# A minibinder on the β-sheet of an IS200/IS605 transposase

The starting design is an 85-residue minibinder that sits along the edge and across the face of a β-sheet in its target, an IS200/IS605 family transposase from Bacteroidota. All structures and binding changes here are computed, and none has been confirmed by measurement.

Target sequence: MPNTYVKLYVQAVFAVKYRNSLIRENFRKELFAVIGNLINETGCSTIIVNGVEDHVHCFFVLKTTLSLSEVMKSVKAKSSKWINENGFLEERFEWQRGFGGFSYNQSSIGKVYKYIENQEEHHKKQTFKDEYLQLLKKFEVNYDENYWFEDLISKESSSD

Starting design: MRSFEIEFSADGETSTLYIELDIDDPEELEEDARWFLGQFPPFEELVLRAEVEVISYDGEEEFKRAVEEALREFLREFRREIEAQ

Modelled complex:
């Protein structure tokens, strides 16, 4: 029996800066565990953390005395530090500034959990479906491994 | 940094998407908003039937209206795509 009568179920999503595919498989699962622990350390209660090479989904119970923005700022700062200090990458890792967050009713917990658990499969299906159209769109090559995103990278560099 | 609270409502139920973005370009904002909308599981079902309103924004009203219009246009396109299947 839960003793809590108000629960705020939140999914938060944040991405690698420029949506580069820097979350490599050799540390990915460890990173998700670290993020889950960091969320718990704020006083929230982690349900699941998962993701792919360029973004992370966090599902948790937000402590009613905390702002979502403050929790995410803390978690992002500490997890990027952890990545950089462990030397997993040849370059400095940064999260994209900002995040998206969505609140859910208790009845949606199972559906949200399954969605987050299956993130790699969702990413694969989108990539296969959109392969041709991705040549016509900006960012999917870096985030969804398609040719169209390579054009955006070139355009972005030229604009600088 | 800009923050938006976007309310989706249908059949007397509401859900709120919170987004923080460091973006000044409306075209780039639309792309990021589209990406975020696709990352949350009830959005596909909610998009088919919910009304959308930006209910909280800390900034200029003209920019808020531009974001609202872009999101509504995106959702209309998304609905047409889903219904065509």

The binder's second strand pairs with the sheet edge, its Tyr18 and Glu20 making backbone hydrogen bonds to target Gly101 and Phe99, respectively. From the first helix and the following loop, binder Trp35, Phe36, Gln39 and Phe40 gather around target Val13. Salt bridges flank this patch, including binder Asp22 to target Arg97 and binder Asp32 to target Arg19.

## The helices behind the interface

Adding F78R to the binder is predicted to make binding much tighter than in the starting design. Neither phenylalanine nor arginine at this third-helix position keeps a contact with the target, so direct interactions don't explain the gain. The binder does shift on the target, which suggests an indirect effect on how it is seated. F78R is carried forward.

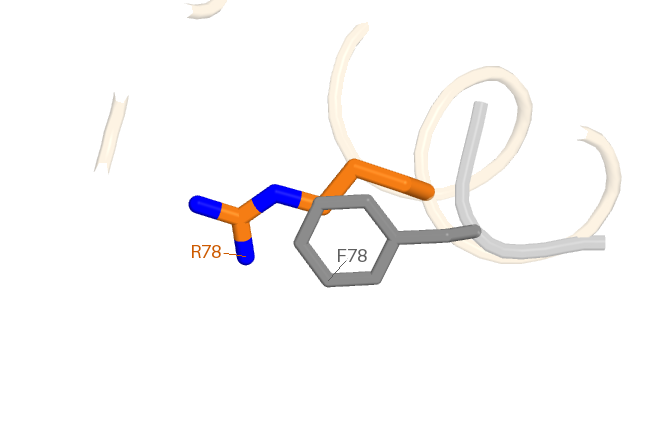
F78R, with the old binder laid onto the new pose, the old side chain gray and the new one orange; target residues, blue in close-ups, are too distant to appear here. Throughout, dashed lines are the polar contacts of just the one model drawn; only those that persist from model to model count as bonds in the text.

The E27M mutant is predicted to be a worse binder than the best design so far. Binder Glu27, in the first helix, has no lasting contact with the target, and neither does the methionine. Losing a charge may affect the helix or the long-range electrostatics, but the contacts offer no explanation. Glu27 stays.

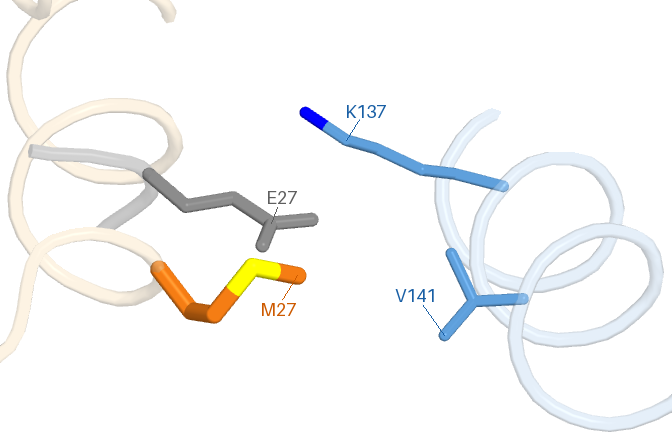
E27M, shown with target Lys137 and Val141.

## The paired strand and the loop on the sheet face

With I19L, the modelled complex seems more tightly bound. Both isoleucine and leucine at this second-strand position only graze target Phe99 and Gly100, but the neighbouring binder Tyr18 moves its packing from target Phe99 to Leu68 and Gly101. Moving the side-chain branch one carbon away from the backbone may let the strand settle better against the sheet. I19L is kept.

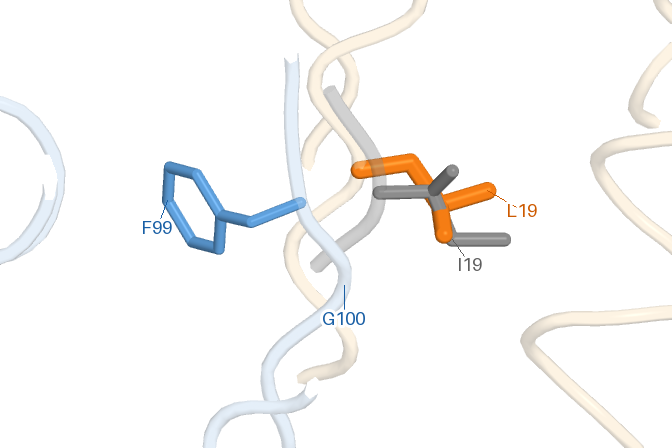
I19L, shown with target Phe99 and Gly100.

Adding T16V should leave predicted binding about the same. Binder Thr16 hydrogen-bonds through its backbone to target Ser103, whereas the valine only brushes target Gly101, Phe102 and Ser103. Binder Tyr18 also returns from target Leu68 and Gly101 to Phe99, which cautions against crediting its packing alone for the effect of I19L. The edit is not kept.

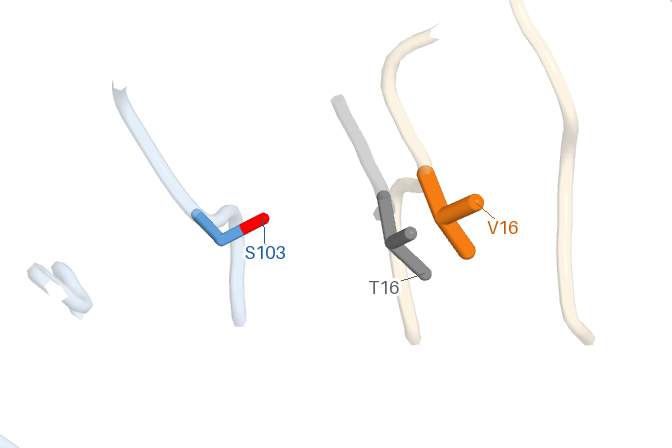
T16V, shown with target Ser103.

The P42I mutant is computed to bind better than the best design so far. In that design binder Pro42, in the loop after the first helix, has no persistent partner, while isoleucine packs against target Phe102. Hydrogen bonds also appear from binder Ser15 to the backbone of target Ser103, and from the backbone of binder Pro41 to target Tyr104. A branched hydrocarbon suits an aromatic surface, and removing the proline ring may also let the loop adjust. P42I joins F78R and I19L.

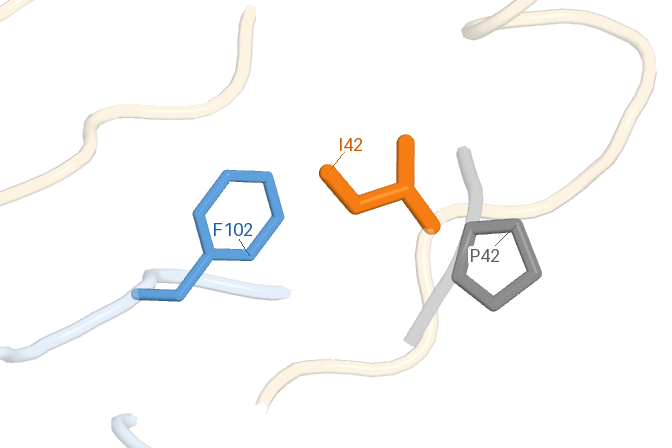
P42I, shown with target Phe102.

With E13I, the predicted complex seems about as tightly bound. Binder Glu13, early in the second strand, makes only glancing contact with target Asn105, and isoleucine loses even that. The added hydrophobic surface apparently finds nothing to cover, and Glu13 stays.

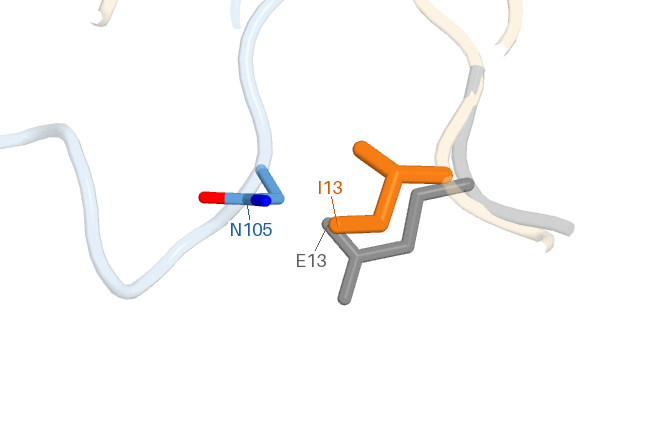
E13I, shown with target Asn105.

Adding F43P is expected to make binding tighter. Binder Phe43, in the same loop as Ile42, lies against target Tyr104, Ser108, Lys111 and Val112, while proline only skims Tyr104 and Ser108. The hydrogen bond from binder Pro41 to target Tyr104 goes too, so the contacts don't account for the gain. Proline may restrain the loop in a useful shape just ahead of the second helix. F43P is carried forward.

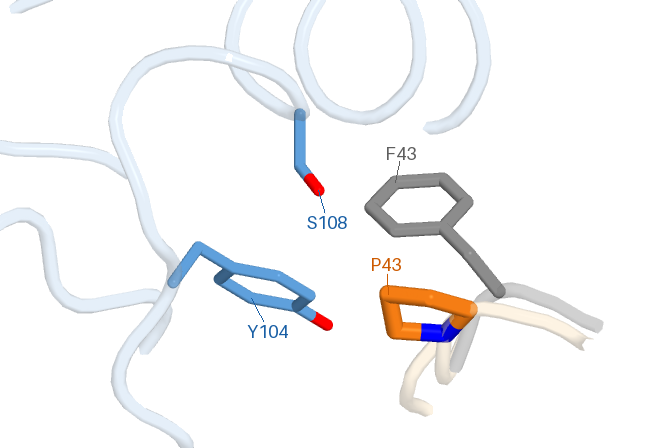
F43P, with the old binder laid onto the new pose and target Tyr104 and Ser108 drawn.

The T16V mutant, now made with both loop edits in place, is predicted to bind about as well as the best design so far. This time valine keeps the backbone hydrogen bonds to target Ser103. Binder Tyr18 again trades target Leu68 and Gly101 for Phe99, and binder Glu20 picks up packing against target Gly98. Threonine and valine are both β-branched and suit a strand, so the hydroxyl appears dispensable. Thr16 is retained.

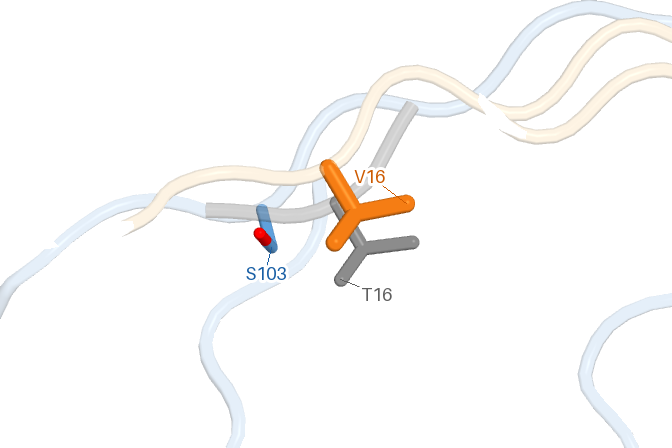
T16V in the design carrying the loop edits, shown with target Ser103.

## The third helix and the rim around target Asn146

With A84G, the modelled complex seems about as tightly bound as before. Binder Ala84, at the end of the third helix, lightly touches target Asn146 and Tyr147, and glycine makes no stable contact. The methyl group probably contributes little, and the edit is set aside.

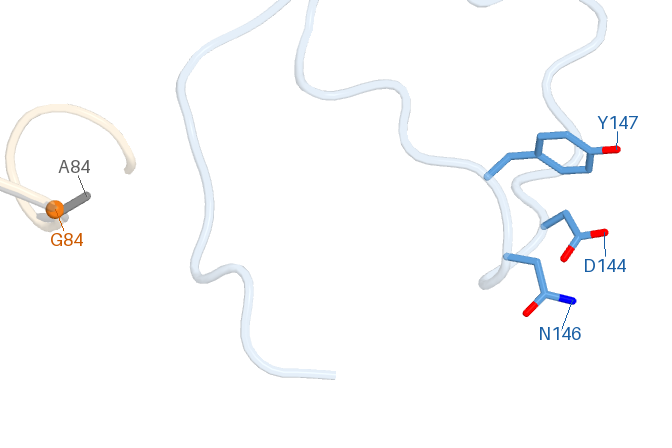
A84G, shown with target Asp144, Asn146 and Tyr147.

Adding E81L should make little difference to computed binding. Binder Glu81, a helical turn earlier, rests against target Asn146, and leucine gives up that contact without finding another. This polar spot seems to offer little to a hydrophobic side chain. Glu81 stays.

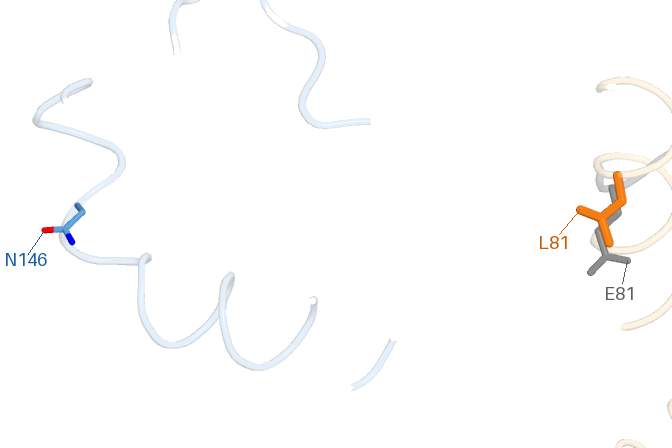
E81L, shown with target Asn146.

The R80L mutant is predicted to be about as good a binder as the best design so far. Binder Arg80 only just reaches target Asn146, and the shorter leucine has no regular partner. Neither that touch nor the positive charge appears important, and the edit is not taken up.

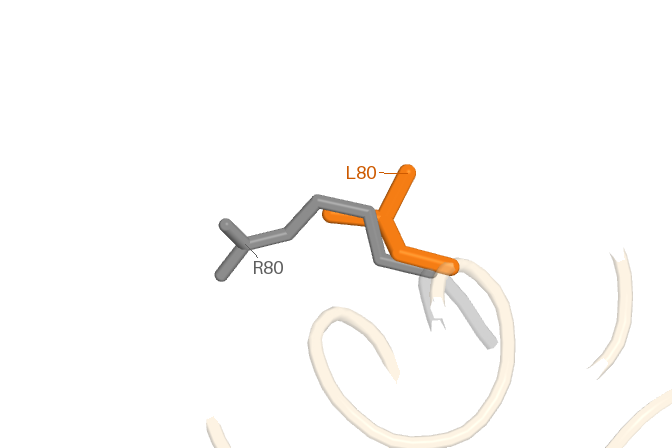
R80L, with no target residue near enough to be drawn.

With E81A, the complex is modelled as about equally tight. Trimming binder Glu81 to a methyl group removes its packing against target Asn146, while elsewhere binder Glu20 gains contact with target Gly98. Together with the leucine mutant, this suggests that the rim contact carries little weight. Glu81 is again retained.

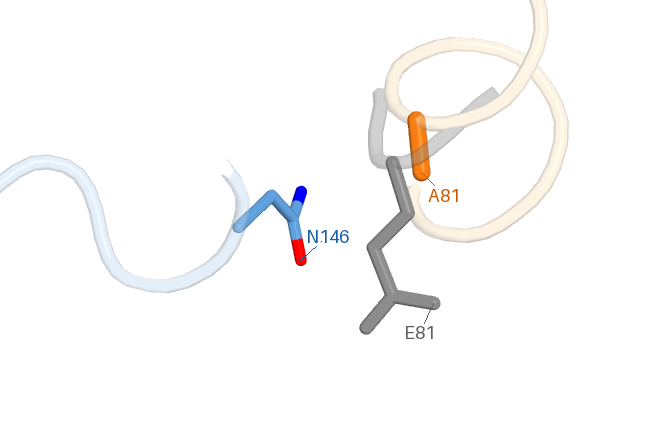
E81A, shown with target Asn146.

## Polar contacts around the sheet

Adding S15Q is expected to leave binding much as it is. Binder Ser15, in the second strand, sits against target Phe102 and hydrogen-bonds to the backbone of Ser103. The longer glutamine keeps the Phe102 contact and reaches target Asn105 but loses the hydrogen bond, which may be an even trade. Ser15 stays.

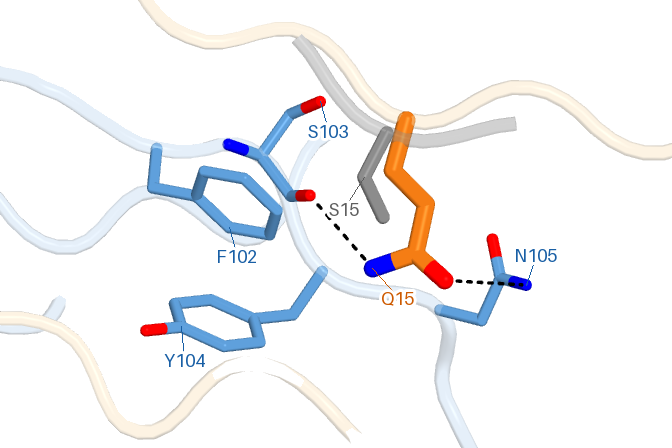
S15Q, shown with target Phe102, Ser103, Tyr104 and Asn105.

The D32T mutant is computed to bind about as well as the best design so far. Binder Asp32, in the first helix, forms a salt bridge with target Arg19 and a hydrogen bond with Gln96. Threonine makes neither, and binder Trp35 also loses its contact with target Ala15. Polar pairs often barely repay the cost of shedding water, which may be why the loss is tolerated. The edit is not kept.

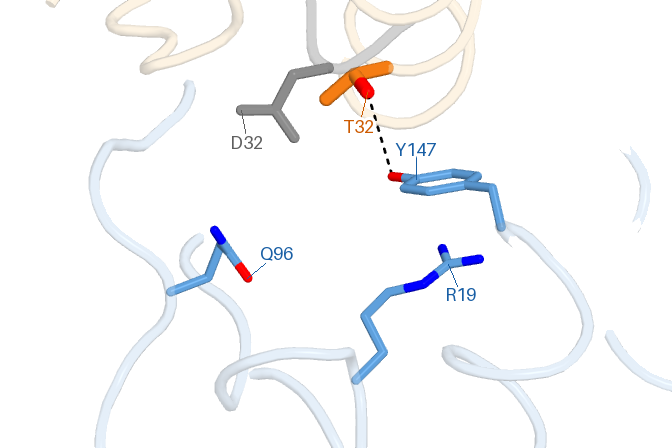
D32T, shown with target Arg19, Gln96 and Tyr147.

With E20V, the predicted complex seems about as tightly bound. Valine loses the hydrogen bond from binder Glu20 to target Ser69, but keeps the packing and backbone pairing with target Phe99. It also gains contact with target Gly98 as binder Met1 loses it. The backbone pairing probably matters more here than the carboxylate. Glu20 stays.

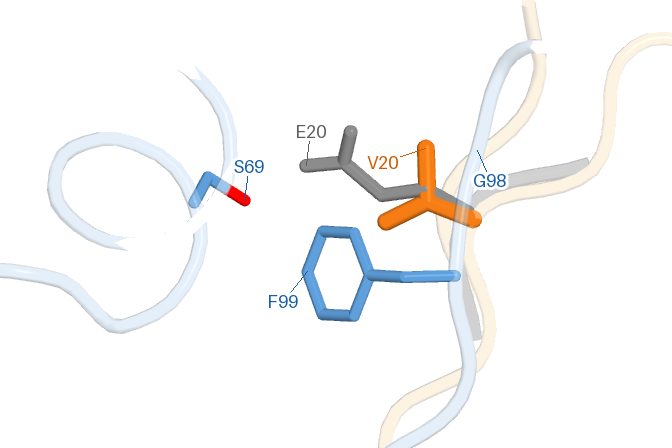
E20V, shown with target Ser69, Gly98 and Phe99.

## The interface as a whole

The best design overall carries I19L, P42I, F43P and F78R, and is predicted to bind far better than the starting design, with a confidently modelled interface.

Final design: MRSFEIEFSADGETSTLYLELDIDDPEELEEDARWFLGQFPIPEELVLRAEVEVISYDGEEEFKRAVEEALREFLRERRREIEAQ

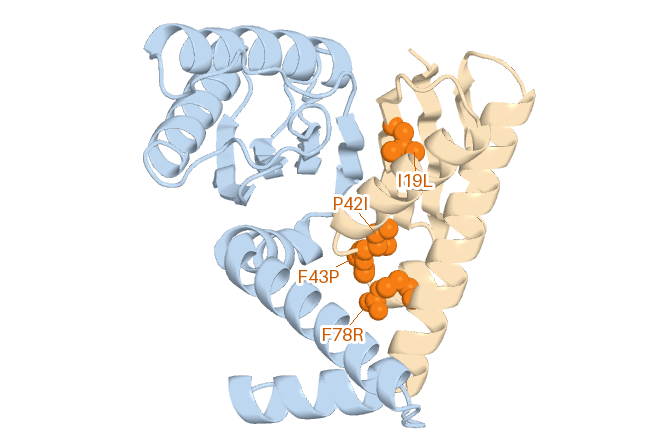
The whole final complex, with the target pale blue, the binder pale orange and the side chains that differ from the start as orange spheres.

The predictions favor a binder that both extends the target's sheet and covers its face. Binder Thr16, Tyr18 and Glu20 pair through their backbones with target Ser103, Gly101 and Phe99, and valine serves about equally well at positions 16 and 20. On the face, the aromatic rings of binder Trp35, Phe36 and Phe40 surround target Val13, while binder Gln39 hydrogen-bonds to target His55 and Tyr115. Those face residues were never edited, so their importance is inferred from the modelled structure alone.

Around that core, the predictions favor leucine at binder position 19, a hydrophobic isoleucine at 42 against target Phe102, and proline over phenylalanine at 43. Away from direct contact, they strongly favor arginine over phenylalanine at 78, and they argue against replacing binder Glu27 with methionine. They give no reason to add hydrophobic side chains at binder positions 13, 80 or 81, which find no stable partner near target Asn105 or Asn146.